User: What are the target and the starting design, and how do they sit together?
Target, a PucR C-terminal helix-turn-helix domain-containing protein from Actinomycetes: MALVRHREGGIAGLVAPAEADAHARELLGPLGGSAPLTETLRTWLSLHGSWDRTAAALSVHRNTVRQRITRCATLLDADLDDPDVRMELWFALGRTDPPG
Starting antibody Fv: VH: DVQLQESGPSLVKPSQTLSLTCSVTGDIRFSSDWSWIRKFPGNRLEYMGYVTYSGKTEYNPSLKSRISITRDTSKNQYYLDLNSVTTEDTATYYCANKFATYWGQGTLVTVSA VL: DIVLTQSPATLSVTPGNSVSLSCRASQSVGLMLHWYQQKSHESPRLLIKAADYRMSGIPSRFSGSGSGTDFTLSINSVETEDFGMYFCQQQDDLPYTFGGGTKLEIK

Backbone model:
């Protein structure tokens, strides 16, 4: 196949990569690159906001997940139960994480 | 920027319902939950409660029997109803987002016979 | 309700000097403590959120520190525009209570 694909499919394919990366950095900036906050938020979102499943996946207590997610919501000034907010954060988390 | 503006009466009689409107304009980075906060004479601030994007509410327990916060998404407006007011409800009322990052200018409501 | 106690109630300072404002919570609020400034006839302005995150547009002379029950707002080299009321607020548990405030005034 000689076709070259230079855009991702879906919504990611509708946005220039540099603009998506800049938006993601701006949006997630208040988390300060904190690995515990970012990892917990990403895992919590991927598990549909489940406290218990997130705690199990991260091998931490449920209260630790709650504290971290509450801090994320406050730092981001965001209602993490809002589906539109979850979509925006999920997209951004996929852009700013370093490979590996 | 987000702009919040309170509107409603500046004088309410005791035992009546205090009703205020908050109008929201501007660009909001995320869907927002909206709150009411009041400042009494003497610089005491009280968080009254909030309404979520879906209409769910959380109220300060001290007010829960008297307070109602609602929203009209088609008008970008949300509302405060505080029933059975007394002179102790005299305060400057602010609308704000849930985490109080953005505040309206405030409106003084006096409860007096 | 979580009680926040701010001290001192009034703090008189000569412009150019540095000050620290205290906020103590009746139980741990983790890092969920915020600092507001309110000048006469203005709405409160958020300075610091989550204990130490300075908001965009807030001068670097403002900084926050602390966790749990003891929190401090520091203002290095106070300027005349800084005079007014300062409030702390916790957002760990409803209702999101405020402290009684510290008035910063010119000496």
């Amino acid at each position: 196949m000689a076709l070259v694909r230079h855009r991702e499919g879906g919504i990611a394919g509708l946005v220039a990569p540099a603009e998506a990366d800049a938006h993601a950095r701006e949006l997630l900036g208040p988390l300060g690159g904190s690995a515990p906050l970012t990892e917990t938020l990403r895992t919590w979102l991927s598990l549909h906001g489940s406290w218990d499943r997130t705690a199990a996946a991260l091998s931490v207590h449920r209260n630790t997940v709650r504290q971290r997610i509450t801090r994320c919501a406050t730092l981001l000034d965001a209602d993490l139960d809002d589906p539109d907010v979850r979509m925006e954060l999920w997209f951004a988390l996929g852009r700013t994480d370093p490979p590996g | 920027d987000v702009q919040l503006q309170e509107s409603g009466p500046s004088l309410v009689k005791p035992s009546q319902t205090l009703s205020l409107t908050c109008s929201v304009t501007g660009d909001i980075r995320f869907s927002s939950d909206w709150s009411w906060i009041r400042k009494f004479p003497g610089n005491r601030l009280e968080y009254m409660g909030y309404v979520t994007y879906s209409g769910k509410t959380e109220y300060n327990p001290s007010l829960k029997s008297r307070i109602s916060i609602t929203r009209d998404t088609s008008k970008n407006q949300y509302y405060l109803d505080l029933n059975s007011v007394t002179t102790e409800d005299t305060a400057t009322y602010y609308c704000a987002n849930k985490f109080a990052t953005y505040w309206g200018q405030g409106t003084l409501v006096t409860v007096s016979a | 309700d979580i009680v926040l106690t701010q001290s001192p109630a009034t703090l008189s300072v000569t412009p150019g000097n540095s000050v620290s404002l205290s906020c103590r919570a009746s139980q741990s609020v983790g890092l969920m403590l915020h600092w507001y400034q309110q000048k006469s006839h203005e709405s409160p302005r958020l300075l610091i959120k989550a204990a130490d995150y300075r908001m965009s547009g807030i001068p670097s002379r403002f900084s926050g520190s602390g966790s749990g029950t003891d929190f401090t707002l520091s203002i290095n080299s106070v300027e005349t525009e800084d005079f007014g009321m300062y409030f702390c607020q916790q957002q760990d548990d409803l209702p999101y209570t405020f402290g009684g405030g510290t008035k910063l005034e010119i000496k």

Reply: All structures and binding effects here are computed, not measured. H: and L: mark the antibody's heavy and light chains, each numbered sequentially; unprefixed residues are the target's.

The light chain lies against the helix carrying Thr70, Arg71, Thr74 and Leu75. The heavy chain covers the following acidic loop, Asp77 to Asp82, and sets H:Phe30 against Leu27, Ala78, Val85 and Leu89.

User: What does L:L31V do?

Reply: Predicted binding is improved, and this design becomes the incumbent. In CDR-L1, the shorter valine touches Arg71 as leucine did, while L:Ala50 loses its backbone hydrogen bond to that arginine. These contacts don't explain the gain.

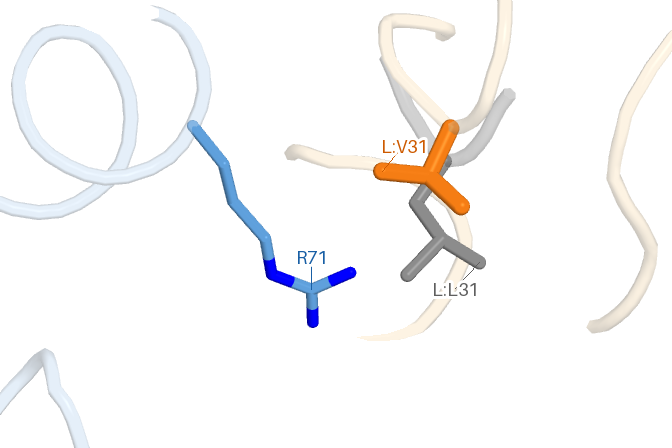
L:L31V beside Arg71, with the old side chain gray, the new one orange and target residues blue. The close-ups each come from a single predicted structure, whose polar contacts are dashed; only those that persist from model to model count as bonds in the text.

User: And L:Y53K?

Reply: It scores far below the incumbent. L:Tyr53 in CDR-L2 rests against Pro30 and Leu75, while the lysine design cannot be placed reliably. A flexible, charged chain probably suits that nonpolar patch poorly.

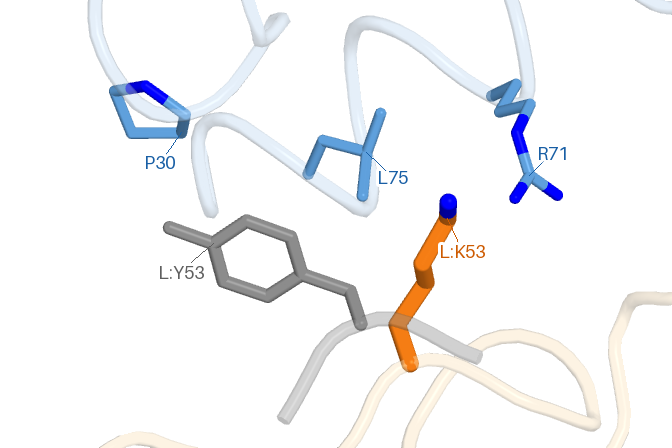
L:Y53K with Pro30, Arg71 and Leu75.

User: What about L:K49L?

Reply: The predicted effect is strongly negative. Framework residue L:Lys49 lies against Thr74 and Leu75 and hydrogen-bonds to their backbones. Leucine's side chain cannot donate such bonds, which may be why no dependable binding mode emerges.

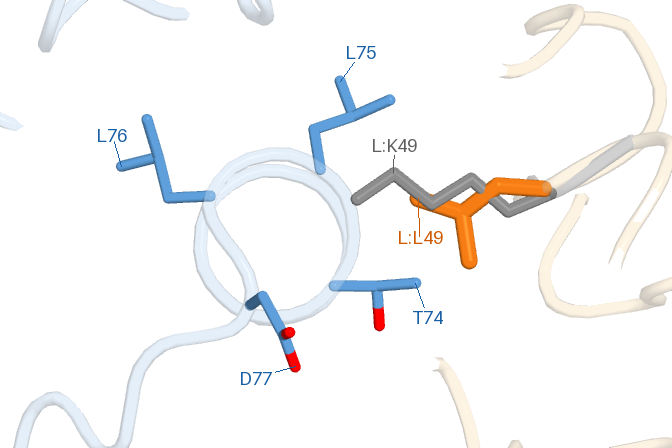
L:K49L laid onto the earlier design's pose, with Thr74, Leu75, Leu76 and Asp77.

User: How do H:F30V and H:T101S fare together?

Reply: The calculation heavily disfavors them, leaving the complex uncertain. Valine shrinks the CDR-H1 residue covering the Leu27 patch, and serine removes a methyl from the CDR-H3 residue bonded to Asp77. Either could be responsible.

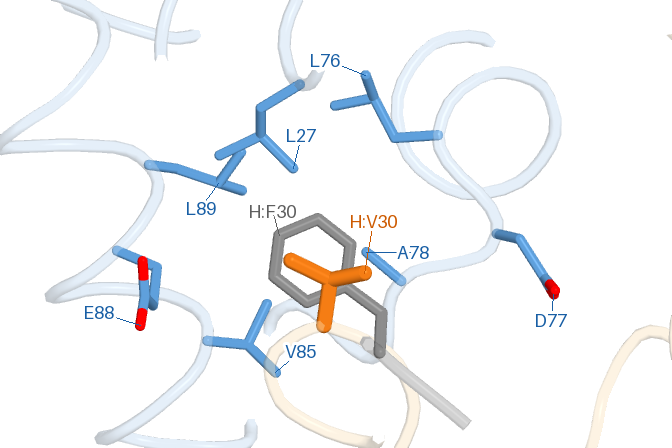
H:F30V with Leu27, Ala78, Val85 and Leu89.

User: What happens with L:K49M?

Reply: Predicted binding is sharply reduced, with no trustworthy placement. Methionine approximates lysine's shape but lacks its charged amine. Taken with leucine, this suggests that nonpolar contact cannot replace the bonds to the Thr74 and Leu75 backbone.

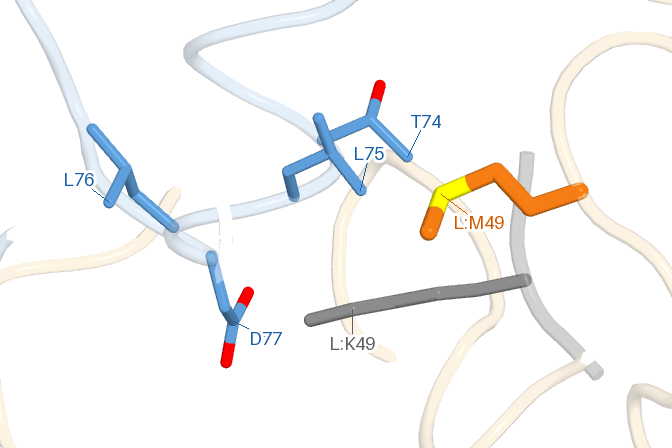
L:K49M near Thr74, Leu75, Leu76 and Asp77.

User: And L:Y53L?

Reply: It is predicted to be highly deleterious, and its position on the target is unresolved. Hydrophobicity alone seems insufficient at Pro30 and Leu75; tyrosine's broad ring or longer reach may matter.

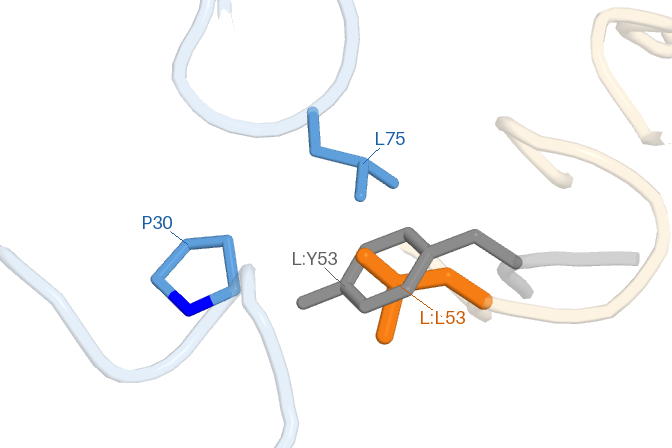
L:Y53L beside Pro30 and Leu75.

User: What does H:F30H do?

Reply: This design scores below the incumbent. Histidine keeps phenylalanine's contact with Glu88 but leaves Leu27, Ala78, Val85 and Leu89, probably being too polar for them. CDR-H1 gains hydrogen bonds to Asp79, while the salt bridge from L:Asp52 to Arg71 disappears.

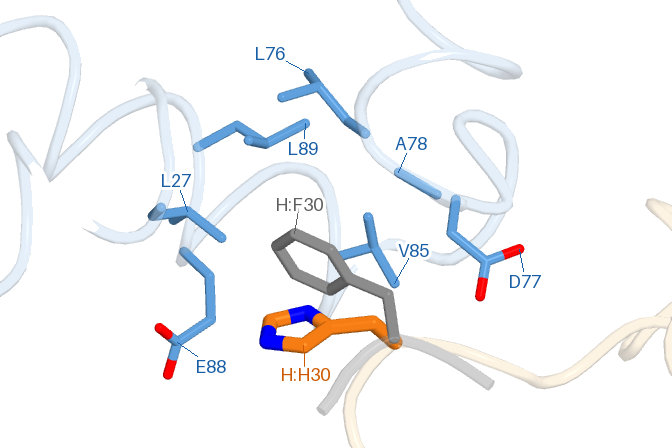
H:F30H with Leu27, Ala78, Val85, Glu88 and Leu89.

User: How about H:Y53P?

Reply: The predicted effect is very negative, with no reliable arrangement. H:Tyr53 in CDR-H2 spreads over Asp79, Asp81, Asp82 and Pro83 and hydrogen-bonds to the Asp81 backbone. Proline likely cannot span that surface and may distort the CDR.

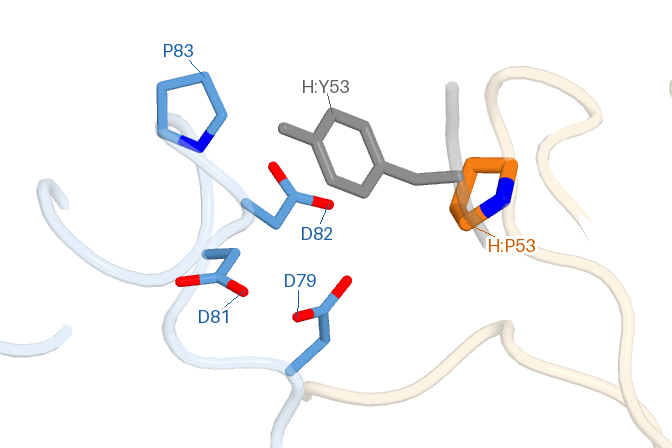
H:Y53P near Asp79, Asp81, Asp82 and Pro83.

User: And H:S32L with H:F99Q?

Reply: The pair scores far below the incumbent and cannot be positioned with confidence. H:Ser32 has no consistent target contact, whereas H:Phe99 in CDR-H3 covers Ala73, Asp77 and Ala78. Losing that ring is a plausible cause, but the added leucine bulk could also contribute.

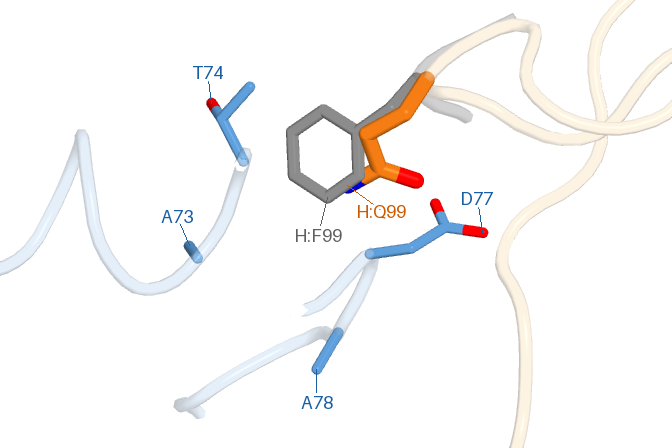
H:F99Q with Ala73, Thr74, Asp77 and Ala78.

User: What comes of L:Y53N?

Reply: Predicted binding is reduced. Asparagine still touches Leu75 but misses Pro30. Elsewhere, H:Phe99 trades Ala78 for Thr74, L:Ala50 leaves Leu75, and the Arg71 salt bridge goes. All three replacements point to a preference for the ring, though the contacts don't explain why asparagine costs less.

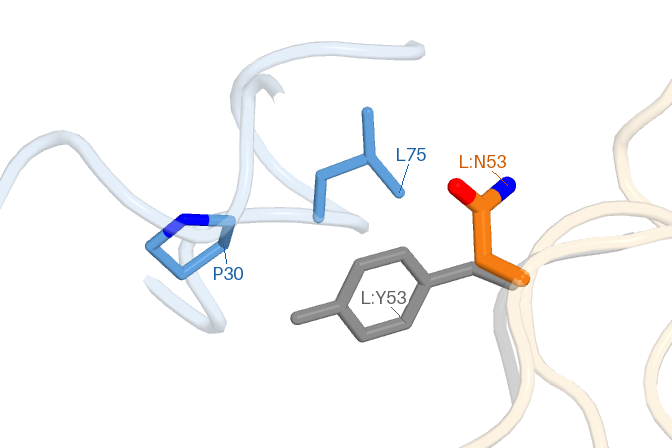
L:Y53N beside Pro30 and Leu75.

User: What about H:T101D?

Reply: It is strongly disfavored by the calculation, and no clear binding mode remains. Threonine donates a hydrogen bond to Asp77; aspartate would instead bring two negative charges together.

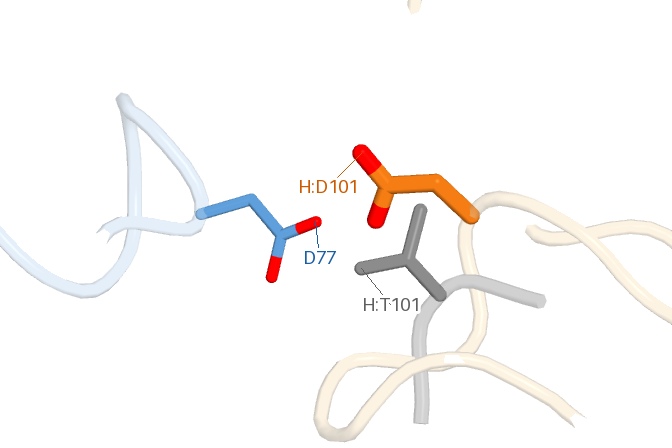
H:T101D next to Asp77.

User: And H:T101A?

Reply: Predicted binding again falls steeply, with the placement uncertain. Alanine adds no charge, so repulsion cannot explain both results. Losing threonine's bond to Asp77 is the likelier common cause.

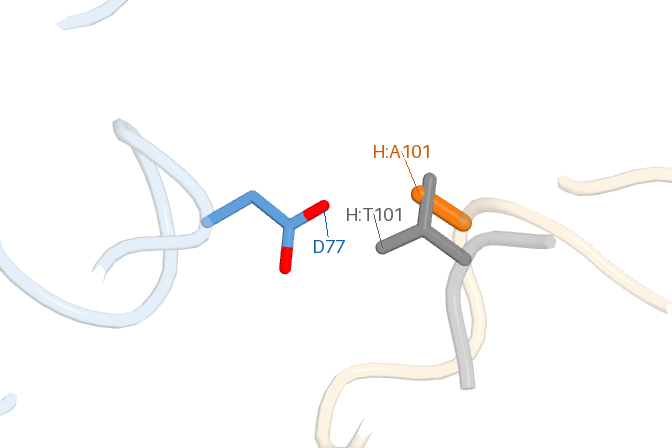
H:T101A next to Asp77.

User: How do H:Y53R and H:Y102F fare?

Reply: Together they are predicted to be very deleterious. Arginine forms salt bridges with Asp82 and Asp84 but gives up tyrosine's broad contact and its bond to Asp81. H:102 only grazes Asp77 with either ring, so the arginine is the likelier cause, though it is not isolated.

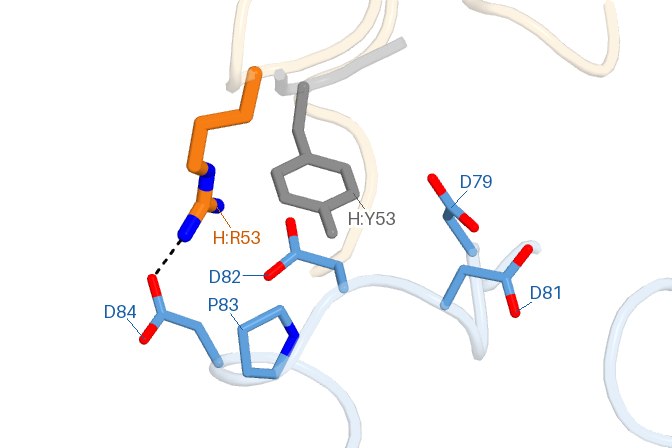
H:Y53R with Asp79, Asp81, Asp82, Pro83 and Asp84.

User: What does L:Q91D do?

Reply: Its predicted effect is negative. The CDR-L3 glutamine brushes Thr74, while aspartate makes no lasting contact. CDR-H1 gains bonds to Asp79, but H:Tyr53 leaves Asp79 and L:Ala50 leaves Leu75. Extra negative charge may suit this acidic site poorly, though the contacts offer no clear cause.

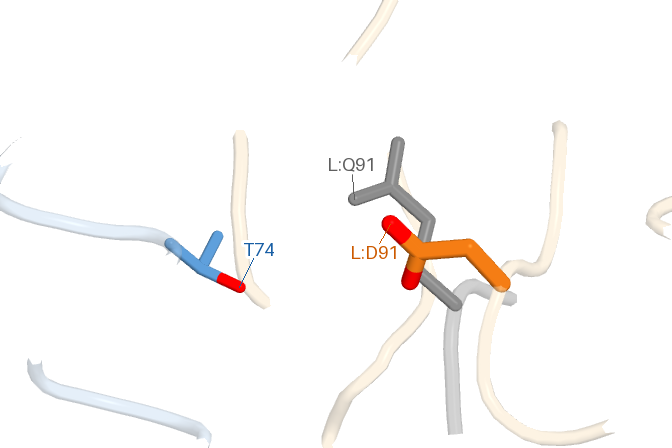
L:Q91D near Thr74.

User: And H:F30L with L:M32Q?

Reply: The calculation favors this design, which becomes the incumbent and also retains L:Val31. H:Leu30 keeps Leu27, Ala78, Val85 and Leu89, drops Glu88, and adds a backbone hydrogen bond with Asp79. In CDR-L1, L:Gln32 keeps methionine's contacts with Thr70 and Thr74, drops Arg71, and hydrogen-bonds to Thr74.

H:Ser31, H:Ser32 and H:Asp33 also gain bonds to the acidic loop, while H:Tyr53 leaves Asp79 and L:Ala50 leaves Leu75. Leucine plausibly suits the nonpolar patch and glutamine the polar threonine, but neither can be credited alone.

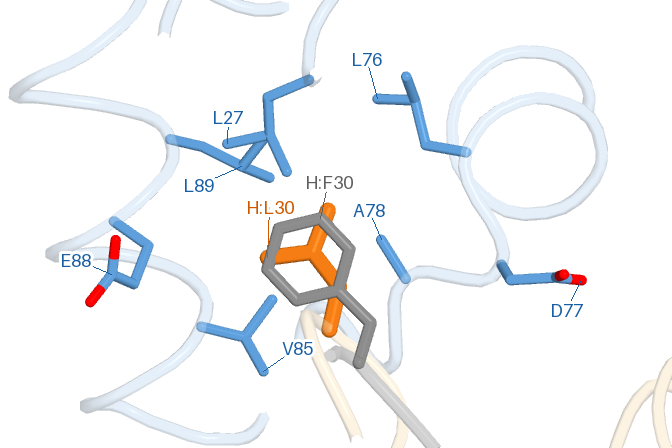
H:F30L with Leu27, Ala78, Val85 and Leu89.

User: What about H:S31I?

Reply: It is predicted to be roughly neutral, so the incumbent stays. Serine's hydrogen bond to the Asp77 backbone gives way to a glancing contact. CDR-H1 loses backbone bonds to Asp79, while H:Tyr53 regains contact there. Those bonds therefore seem dispensable, or offset.

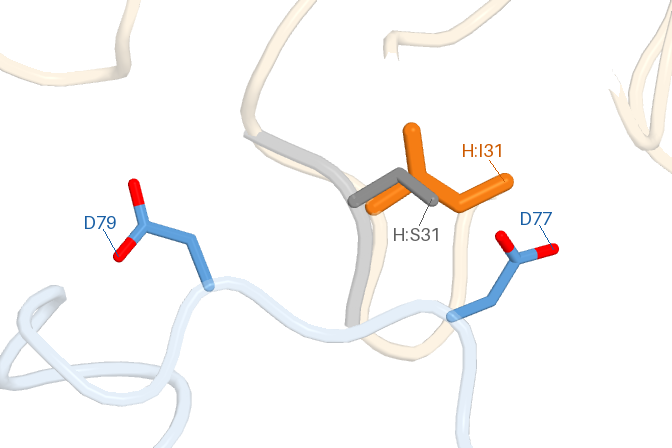
H:S31I near Asp77 and Asp79.

User: And H:S32K?

Reply: It scores below the incumbent. Serine's hydrogen bonds to Asp79 and Asp82 give way to salt bridges with Asp82 and Asp84. Meanwhile, H:Ser31 loses its Asp77 bond and H:Lys98 its salt bridge to Asp79. The longer side chain may unsettle the fit around the loop.

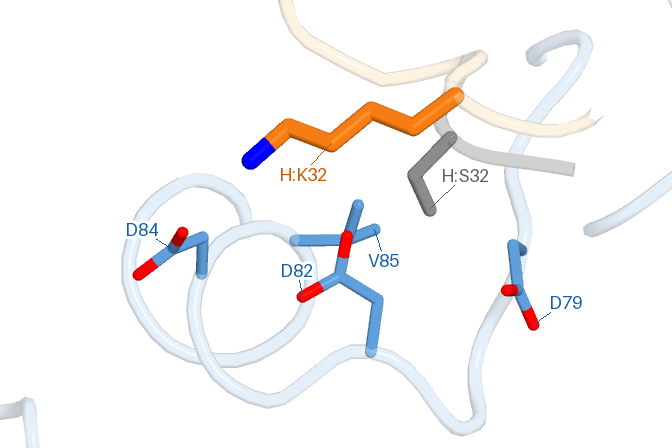
H:S32K with Asp79, Asp82, Asp84 and Val85.

User: Which design is best overall?

Reply: The one carrying L:L31V, H:F30L and L:M32Q. It scores far above the start, and its predicted interface is moderately confident.
Its sequence: VH: DVQLQESGPSLVKPSQTLSLTCSVTGDIRLSSDWSWIRKFPGNRLEYMGYVTYSGKTEYNPSLKSRISITRDTSKNQYYLDLNSVTTEDTATYYCANKFATYWGQGTLVTVSA VL: DIVLTQSPATLSVTPGNSVSLSCRASQSVGVQLHWYQQKSHESPRLLIKAADYRMSGIPSRFSGSGSGTDFTLSINSVETEDFGMYFCQQQDDLPYTFGGGTKLEIK

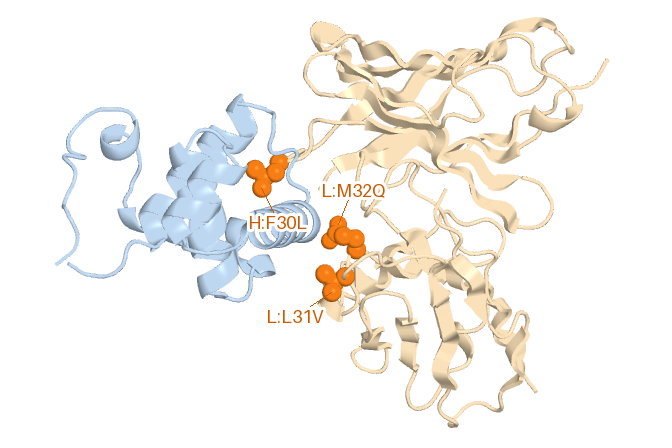
The final complex, with the target pale blue, the binder pale orange and side chains that differ from the start as orange spheres.

User: What does this target want from a binder?

Reply: Along the helix, the predictions favor lysine at L:49 bonding to the Thr74 and Leu75 backbone, tyrosine at L:53 covering Pro30 and Leu75, and valine over leucine at L:31. They favor a sizeable nonpolar residue at H:30 for the Leu27, Ala78, Val85 and Leu89 patch, with leucine there and glutamine at L:32 supported only as a pair.

At the acidic loop, they favor threonine at H:101 bonding to Asp77 and tyrosine at H:53 spanning Asp81 to Pro83. Phenylalanine at H:99 and a small residue at H:32 look worth keeping, on less direct evidence, while H:31 tolerates isoleucine.

They disfavor removing those rings at L:53 and H:53, losing the donors at L:49 and H:101, and placing histidine at H:30 or aspartate at L:91. Adding positive charge is no shortcut either: both designs with new salt bridges to Asp82 and Asp84 have reduced predicted binding.